# Mutating a minibinder against a spider Sushi domain-containing protein

An exposed phenylalanine, flanked by arginines, marks this site on the Sushi domain-containing protein of Araneus ventricosus. All structures and changes in binding are computed, with no measurement to confirm them.

Target sequence: MTDSAFPITPTEPTTFYCPFPTKEQIPNGRYFYRAPEHTNWKMAPENYPLRFRCSRGFVKKGAVTSVCRDSRWTRSIPKCLAMKCTDPPALLNGSYTLDNGENHPLTIGTKVIYTCDPGYHLHNFADSVTCTLNWDDNDVFWNGTTPGCIFK

Starting binder: QDKNEYPFESESGRPYLIIIPKGATLEEALDKVYLIGEDGKYDENSKEKFSSKEELYEVKDVLKDIFKDDLFPLLLQ

In silico complex, binder last:
Amino acid sequence: MTDSAFPITPTEPTTFYCPFPTKEQIPNGRYFYRAPEHTNWKMAPENYPLRFRCSRGFVKKGAVTSVCRDSRWTRSIPKCLAMKCTDPPALLNGSYTLDNGENHPLTIGTKVIYTCDPGYHLHNFADSVTCTLNWDDNDVFWNGTTPGCIFK
Amino acid sequence: QDKNEYPFESESGRPYLIIIPKGATLEEALDKVYLIGEDGKYDENSKEKFSSKEELYEVKDVLKDIFKDDLFPLLLQ
């Protein structure tokens, strides 16, 4: 057991505790903490920290941690925003459309569908790339091979 | 006794307890993640902890953050 430097507060327990966030308060994210020595798992004591993390495929906007003070968390719960791929790879002598519309964010699952200009043909059978999560690196990339357009 | 415990509710709503013995590596701690039952207790002999690959990655990410726990001591002071 690590020796704790927690101050022992002599006042009533309700003035020292913060409720943990609910699942609905941090969509696509979560929190964790070290279990306090003398409290149940539903409440955090005064001066106790939380750490926030977003699900894979999401980027945290806001605080990494928060501390319980005066029965309130000192920092707002962060937002977890869906990751976006960069602009799709260009296709020489061709163009692309998005399967979910031209104004849709380039989020995970967005499919880029390539079409060659008149007089050109796809030189292989792959005609699309998809914005895909790299689970190991927690980053996004265009998965697939950009096709080529060759003249008939 | 010589361990730290970290309750963690997964994105799908499953309550886990992460147990990190003193001096354990991340991989060793991954073997000490347990599902918490309705009675608030866990079964150390349960082998079926993760419902999906996504849930396994969730727990691994939490472990990585715990092993970077430099921020917790600063915030407690």
């Amino acid at each position: 057991m690590t020796d704790s430097a927690f101050p022992i507060t002599p006042t009533e327990p309700t003035t020292f505790y913060c409720p943990f966030p609910t699942k609905e308060q941090i969509p696509n994210g979560r929190y964790f903490y070290r279990a306090p020595e003398h409290t149940n798992w539903k409440m955090a004591p005064e001066n106790y920290p939380l750490r926030f993390r977003c699900s894979r495929g999401f980027v945290k906007k806001g605080a990494v941690t928060s501390v319980c003070r005066d029965s309130r968390w000192t920092r707002s719960i962060p937002k977890c925003l869906a990751m976006k791929c960069t602009d799709p790879p260009a296709l020489l002598n061709g163009s692309y459309t998005l399967d979910n519309g031209e104004n849709h964010p380039l989020t995970i699952g967005t499919k880029v569908i390539y079409t060659c200009d008149p007089g050109y043909h796809l030189h292989n059978f792959a005609d699309s790339v998809t914005c895909t999560l790299n689970w190991d690196d927690n980053d996004v990339f265009w998965n697939g091979t950009t096709p080529g357009c060759i003249f008939k | 006794q010589d361990k730290n415990e970290y309750p963690f509710e997964s994105e799908s709503g499953r309550p886990y307890l992460i147990i990190i013995p003193k001096g354990a590596t991340l991989e060793e701690a991954l073997d000490k993640v347990y599902l918490i039952g309705e009675d608030g207790k866990y079964d150390e002999n349960s082998k079926e902890k993760f419902s999906s690959k996504e849930e396994l990655y969730e727990v691994k990410d939490v472990l990585k953050d715990i092993f970077k726990d430099d921020l917790f001591p600063l915030l407690l002071q």

The binder's first strand runs along target Tyr33 to Ala35. Its second helix covers target Phe32 and reaches target Arg30, Arg53, Arg56 and Trp135, while its third helix meets target Pro49. Each variant mutates the running best, initially this starting binder, and is compared with it.

## 1. Pro7 to Glu

Mutating Pro7 to Glu is predicted to destabilize the complex. In the first strand, proline rests against target Tyr33, Ala35 and Trp41. A carboxylate may suit this largely nonpolar patch poorly, though the variant cannot be placed reliably enough to tell.

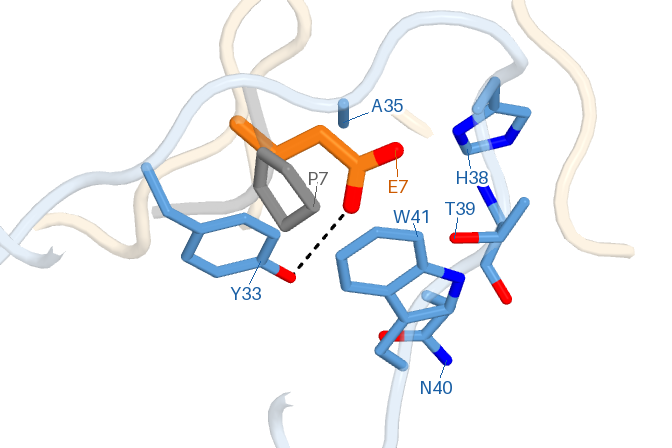
Pro7 to Glu near target Tyr33, Ala35 and Trp41, with the old side chain gray, the new one orange and target residues blue. Dashes in these pictures mark polar contacts in a single prediction; the description keeps to bonds found in a majority of the models.

## 2. Pro7 to Ala, Ser12 to Ala, Val62 to Asp

Together, these mutations are predicted to destabilize the complex severely, leaving the binding mode uncertain. Loop residue Ser12 only grazes target Lys23 beforehand, so likelier causes are losing the proline ring or putting a charge where Val62 covers target Phe32.

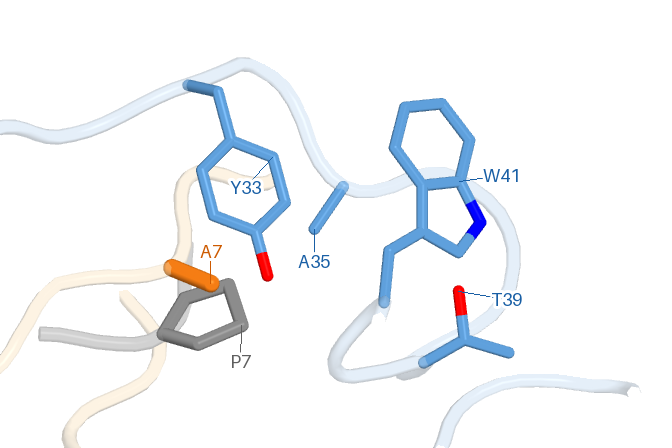
Pro7 to Ala beside target Tyr33, Ala35 and Trp41.

## 3. Gln1 to Ile, Glu9 to Tyr

Strong destabilization is predicted for this pair. Terminal Gln1 has no lasting target contact, and strand residue Glu9 merely brushes target Arg30. Removing an acid near arginine could matter, but no dependable arrangement emerges to explain so large a loss.

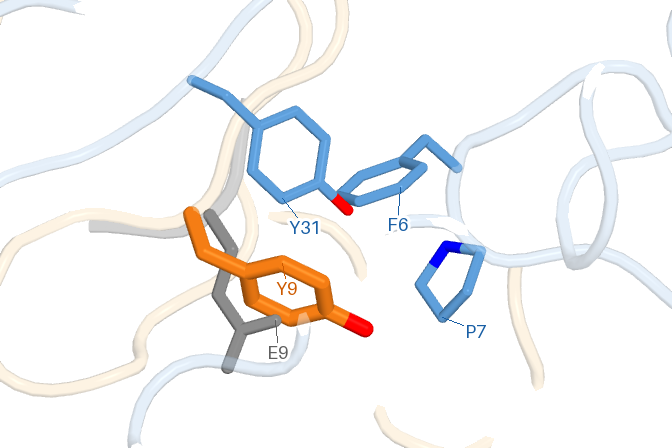
Glu9 to Tyr with the target's Phe6, Pro7 and Tyr31.

## 4. Glu11 to Asp

Shortening Glu11 to Asp is predicted to stabilize the complex, and the variant becomes the running best. This loop residue keeps its backbone hydrogen bond to target Lys23 and its hydrogen bond to target Ser55. Some contacts disappear elsewhere, including the salt bridge from binder Asp65 to target Arg53, so the gain has no evident structural cause.

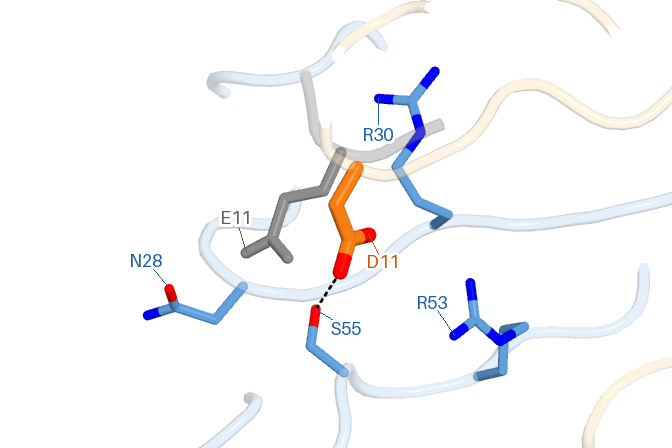
Glu11 to Asp among target Asn28, Arg30, Arg53 and Ser55.

## 5. Pro7 to Gln, Ile36 to Leu

These mutations leave predicted stability about the same, so the running best stands. Gln7 retains proline's contacts with target Tyr33 and Ala35 and adds hydrogen bonds to target Tyr33 and the Thr39 backbone. Losses elsewhere, such as binder Asn4 and Phe72 leaving target Arg34, may offset this. Loop position 36 stays off the interface.

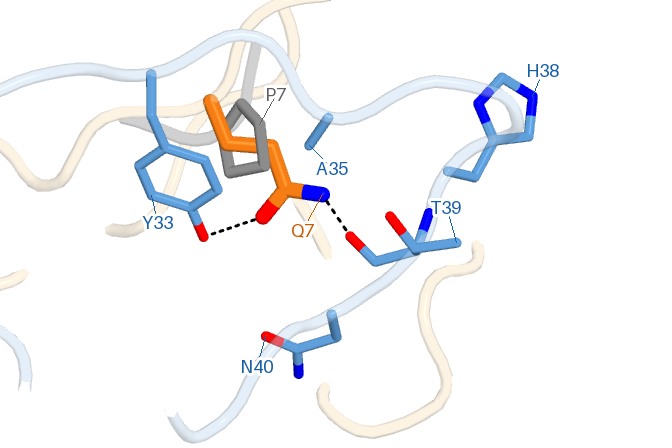
Pro7 to Gln near target Tyr33, Ala35 and Thr39.

## 6. Phe8 to Ile, Pro15 to Lys, Ile36 to Leu

This combination is predicted to stabilize the complex, and all three mutations carry forward. In the first strand, Phe8 leans on target Arg53, whereas Ile8 only skims target Phe32. Positions 15, in the second strand, and 36 make no persistent contact. Binder Glu58 gains a salt bridge with target Arg30, and binder Glu9 meets target Lys23. These indirect gains may explain the result, but no single mutation can be credited.

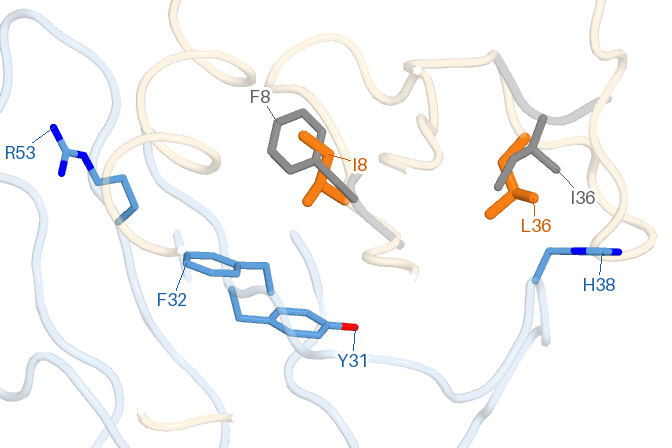
Phe8 to Ile and Ile36 to Leu with target Tyr31, Phe32, His38 and Arg53.

## 7. Glu5 to Pro, Glu38 to Ala

The complex is predicted to be less stable with this pair. Pro5 keeps the strand's backbone hydrogen bond with target Ala35 but lacks glutamate's contact with target Glu37 and hydrogen bond to the target His38 backbone, a possible cost. Ala38, in a loop, gives up only a faint contact with target Asn40.

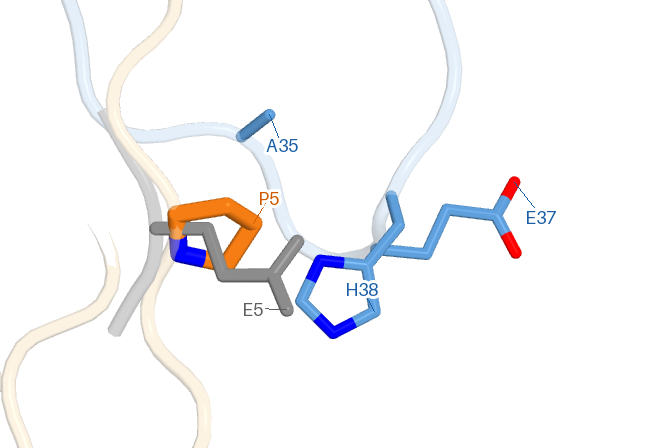
Glu5 to Pro beside target Ala35, Glu37 and His38.

## 8. Pro7 to Leu, Val62 to Ile

Enlarging both residues is predicted to destabilize the complex greatly. Leu7 trades proline's packing against target Tyr33 and Ala35 for a backbone hydrogen bond with that tyrosine and contact with target Trp41. Ile62 still covers target Phe32. The binder shifts and its Asn4 leaves target Arg34, suggesting that the added bulk fits badly.

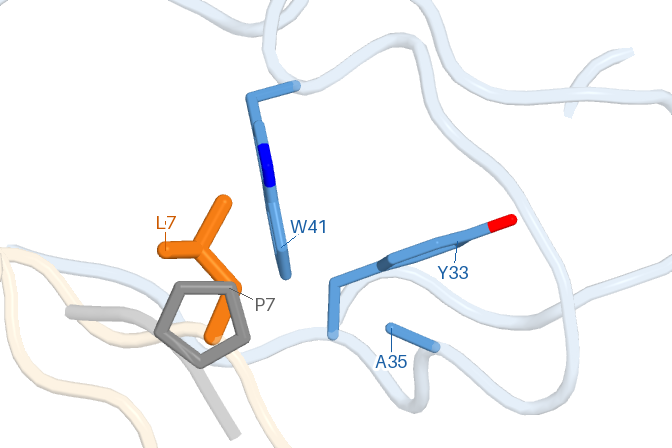
Pro7 to Leu with target Tyr33, Ala35 and Trp41.

## 9. Glu58 to Lys, Leu75 to Ala

Here the prediction is a large destabilization, with no trustworthy placement of the binder. Lysine replaces the second helix's salt-bridge partner for target Arg30 with a like charge, while alanine trims the third-helix side chain resting on target Pro49. Either could be responsible.

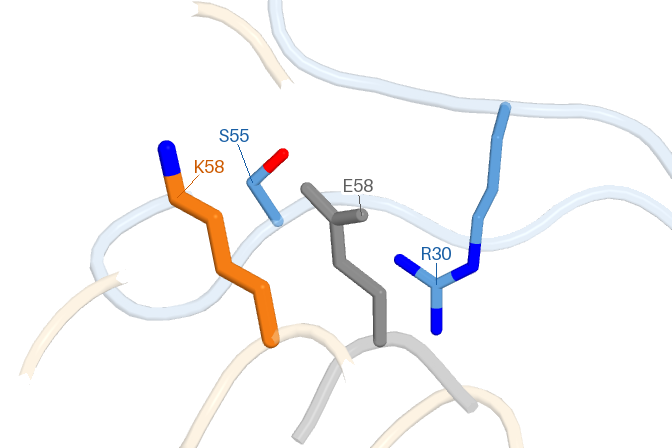
Glu58 to Lys near target Arg30 and Ser55.

## 10. Pro73 to Lys

Changing Pro73 to Lys is predicted to destabilize the complex. Neither residue steadily touches the target, so contacts offer no explanation. Proline may help set the geometry of the third helix.

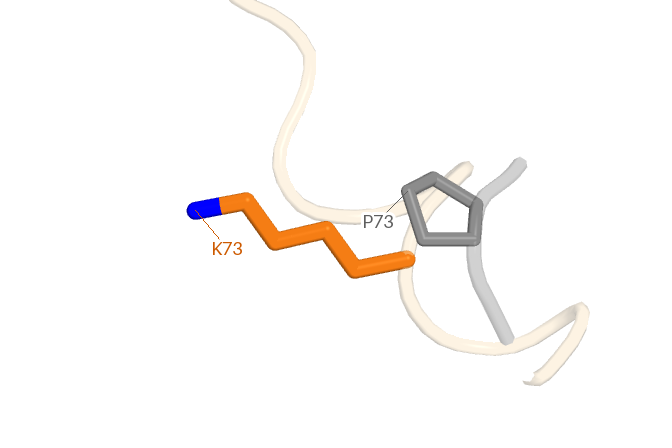
Pro73 to Lys, with no target residue close enough to draw.

## 11. Asp11 to Glu, Val62 to Ile, Leu71 to Glu

Predicted stability falls with these mutations. In the running best, Asp11 now forms salt bridges with target Lys23 and Arg30; Glu11 keeps only the arginine bridge, meeting the lysine through a backbone hydrogen bond. Ile62 reaches target Arg30 as well as Phe32, and third-helix position 71 stays clear of the target. The result agrees with variant 4's preference for aspartate, though the other mutations may contribute.

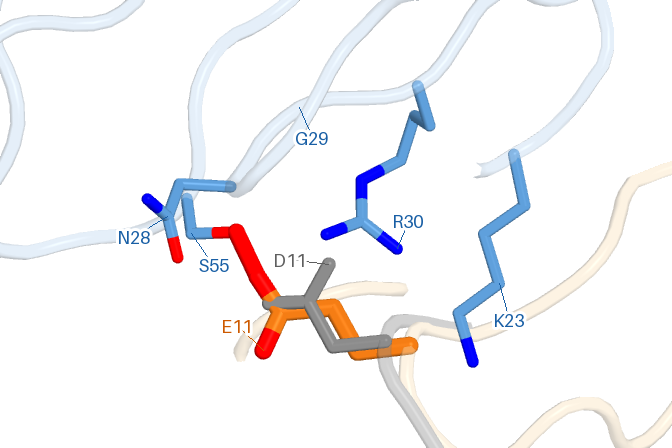
Asp11 to Glu among target Lys23, Arg30 and Ser55.

## 12. Pro7 to Gly, Leu75 to Ser

This pair is predicted to destabilize the complex sharply, and the binder's position becomes unclear. Glycine removes the ring lying against target Tyr33 and Ala35, and serine replaces the leucine on target Pro49. Lost nonpolar packing and a looser strand are plausible causes.

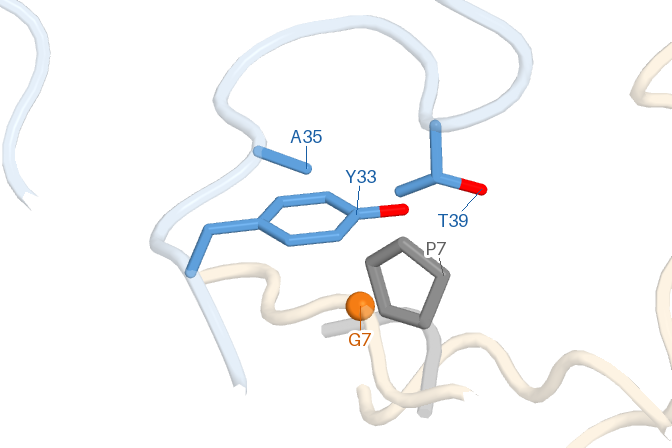
Pro7 to Gly beside target Tyr33, Ala35 and Thr39.

## 13. Glu5 to Lys, Pro7 to Trp

A much less stable complex is predicted for these strand mutations. Trp7 keeps proline's partners and adds target Thr39 and Trp41, but Lys5 loses target Glu37 and His38. Binder Asn4 also leaves target Arg34, and binder Glu9 loses its backbone hydrogen bond to target Arg30. The large ring may gain local contacts at the expense of the remaining strand.

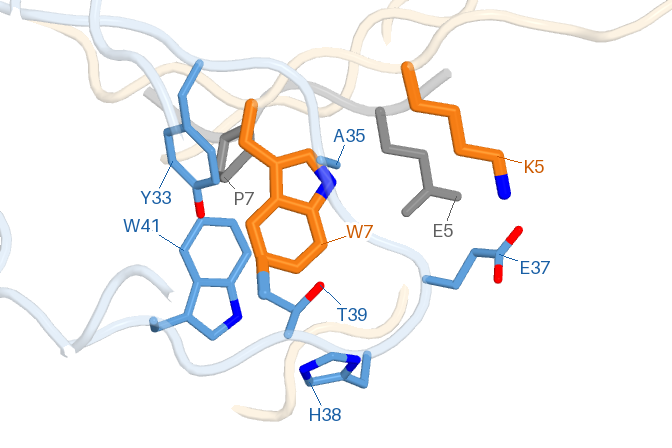
Pro7 to Trp and Glu5 to Lys with target Tyr33, Ala35, Glu37 and Trp41.

## 14. Glu54 to Asp, Leu76 to Tyr

These helix mutations are predicted to destabilize the complex. Asp54 still touches target Trp135, while Tyr76 keeps leucine's contact with target Arg34 and adds a hydrogen bond to its backbone. Nothing in these contacts accounts for the loss.

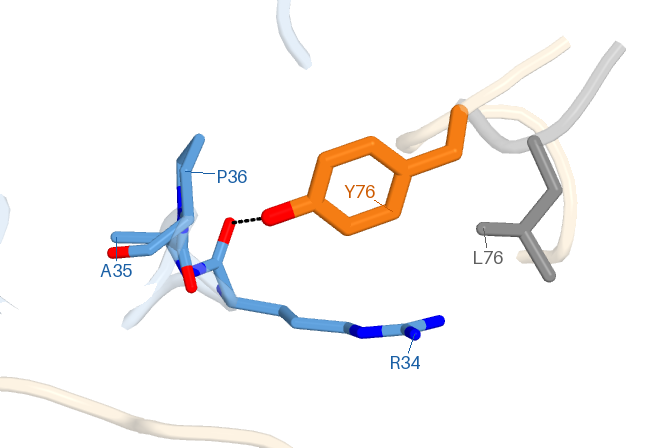
Leu76 to Tyr near target Arg34, Ala35 and Pro36.

## 15. Glu5 to Leu, Glu9 to Lys, Lys53 to Ala

Combined, these changes are predicted to destabilize the complex heavily. Leu5 loses the hydrogen bond to the target His38 backbone, and Ala53 drops the second helix's light touch from that position on target Trp135. Lys9 loses contact with target Lys23 and the backbone hydrogen bond to target Arg30, perhaps through charge repulsion.

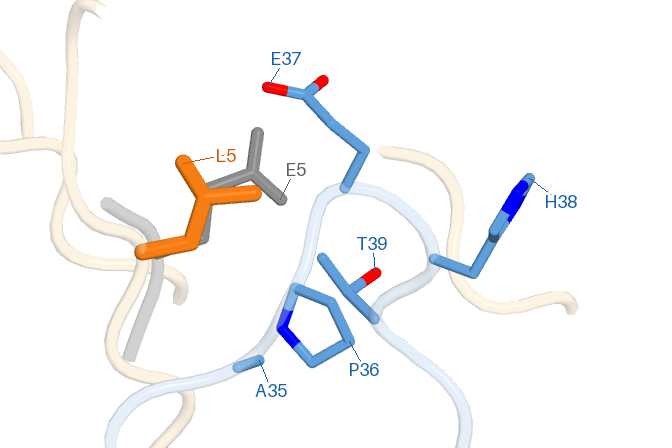
Glu5 to Leu beside target Ala35, Glu37 and His38.

## 16. Glu54 to Arg, Leu74 to Lys

Stabilization is predicted for this pair, which enters the running best. Arg54 lies against target Trp135 as glutamate does, and third-helix position 74 has no steady contact before or after. Arginine may offer the indole a cation–π interaction, or lysine may better suit a surface position; the contacts do not decide.

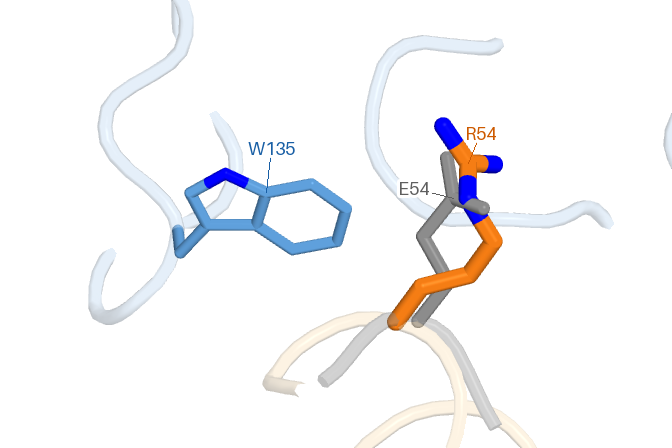
Glu54 to Arg beside target Trp135.

## 17. Pro7 to Gln

On its own, Pro7 to Gln is predicted to destabilize the complex strongly. Glutamine again hydrogen-bonds to the backbones of target Tyr33 and Thr39, but now loses packing against that tyrosine. Binder Glu9, Lys53 and Asp65 also lose interactions with target Arg30, Trp135 and Arg51, respectively. Variant 5 likewise contains Leu36, so tolerance for glutamine appears to depend on the other mutations adopted since.

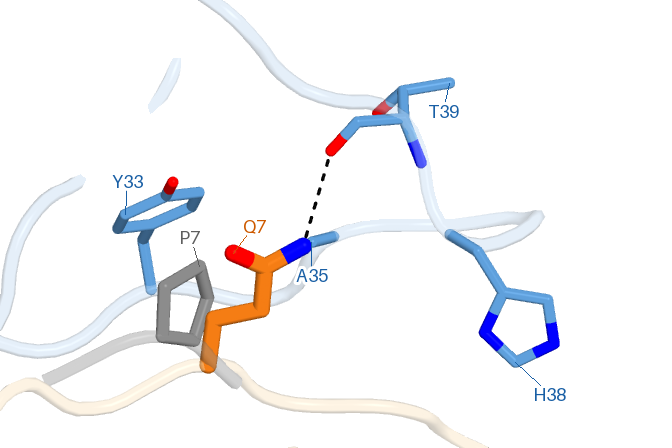
Pro7 to Gln with target Tyr33, Ala35, His38 and Thr39.

## 18. Glu5 to Asp, Ile8 to Val

Shortening both side chains is predicted to destabilize the complex. Asp5 keeps the backbone pairing with target Ala35 and adds a hydrogen bond to the target His38 backbone. Val8, like isoleucine, hardly reaches the target. Binder Pro7 loses target Ala35 and binder Glu9 loses target Lys23, suggesting a less well seated strand.

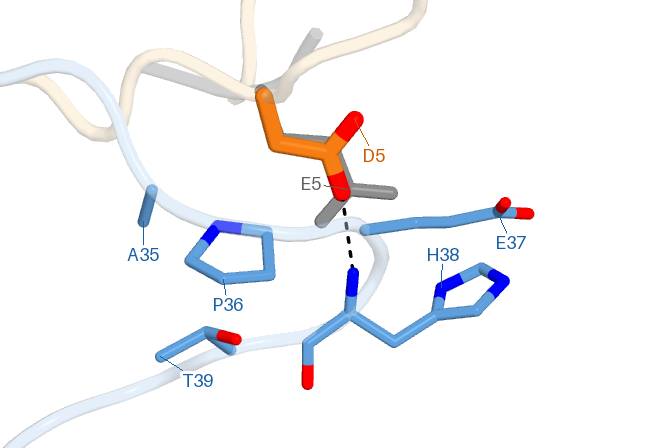
Glu5 to Asp near target Ala35, Glu37 and His38.

## What this target wants from a binder

Variant 16 is the overall best, predicted to form a far more stable complex than the starting binder, with a confidently modelled interface. It carries Phe8 to Ile, Glu11 to Asp, Pro15 to Lys, Ile36 to Leu, Glu54 to Arg and Leu74 to Lys.

Final binder: QDKNEYPIESDSGRKYLIIIPKGATLEEALDKVYLLGEDGKYDENSKEKFSSKRELYEVKDVLKDIFKDDLFPKLLQ

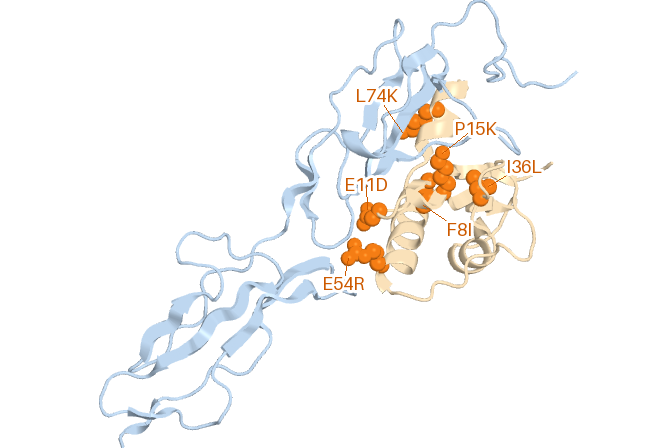
The final complex, with the target pale blue, the binder pale orange and side chains that differ from the start as orange spheres.

The predictions favor a binder strand that pairs with target Ala35 through the backbone of position 5, with Tyr6 and Pro7 against target Tyr33. No variant replacing Pro7 improves predicted stability, even when it adds hydrogen bonds.

They also favor acids facing the target's basic patch. Binder Asp11, preferred over glutamate, and Glu9 meet target Lys23 and Arg30, and binder Glu58 pairs with the same arginine. Binder Asp61, Asp65 and Asp69 engage the target's cluster of Arg51, Arg53 and Arg56.

Nonpolar packing completes the modelled interface: binder Val62 and Ile66 cover target Phe32, and binder Phe72 and Leu75 cover target Pro49. Binder Tyr57 and the long side chains of Lys53 and Arg54 lie against target Trp135.

The predictions argue against replacing binder Pro73 with lysine, although it makes no steady contact. On evidence from combined mutations only, they also discourage lysine at binder position 9 or 58, charge or extra bulk at 62, and small side chains at 75.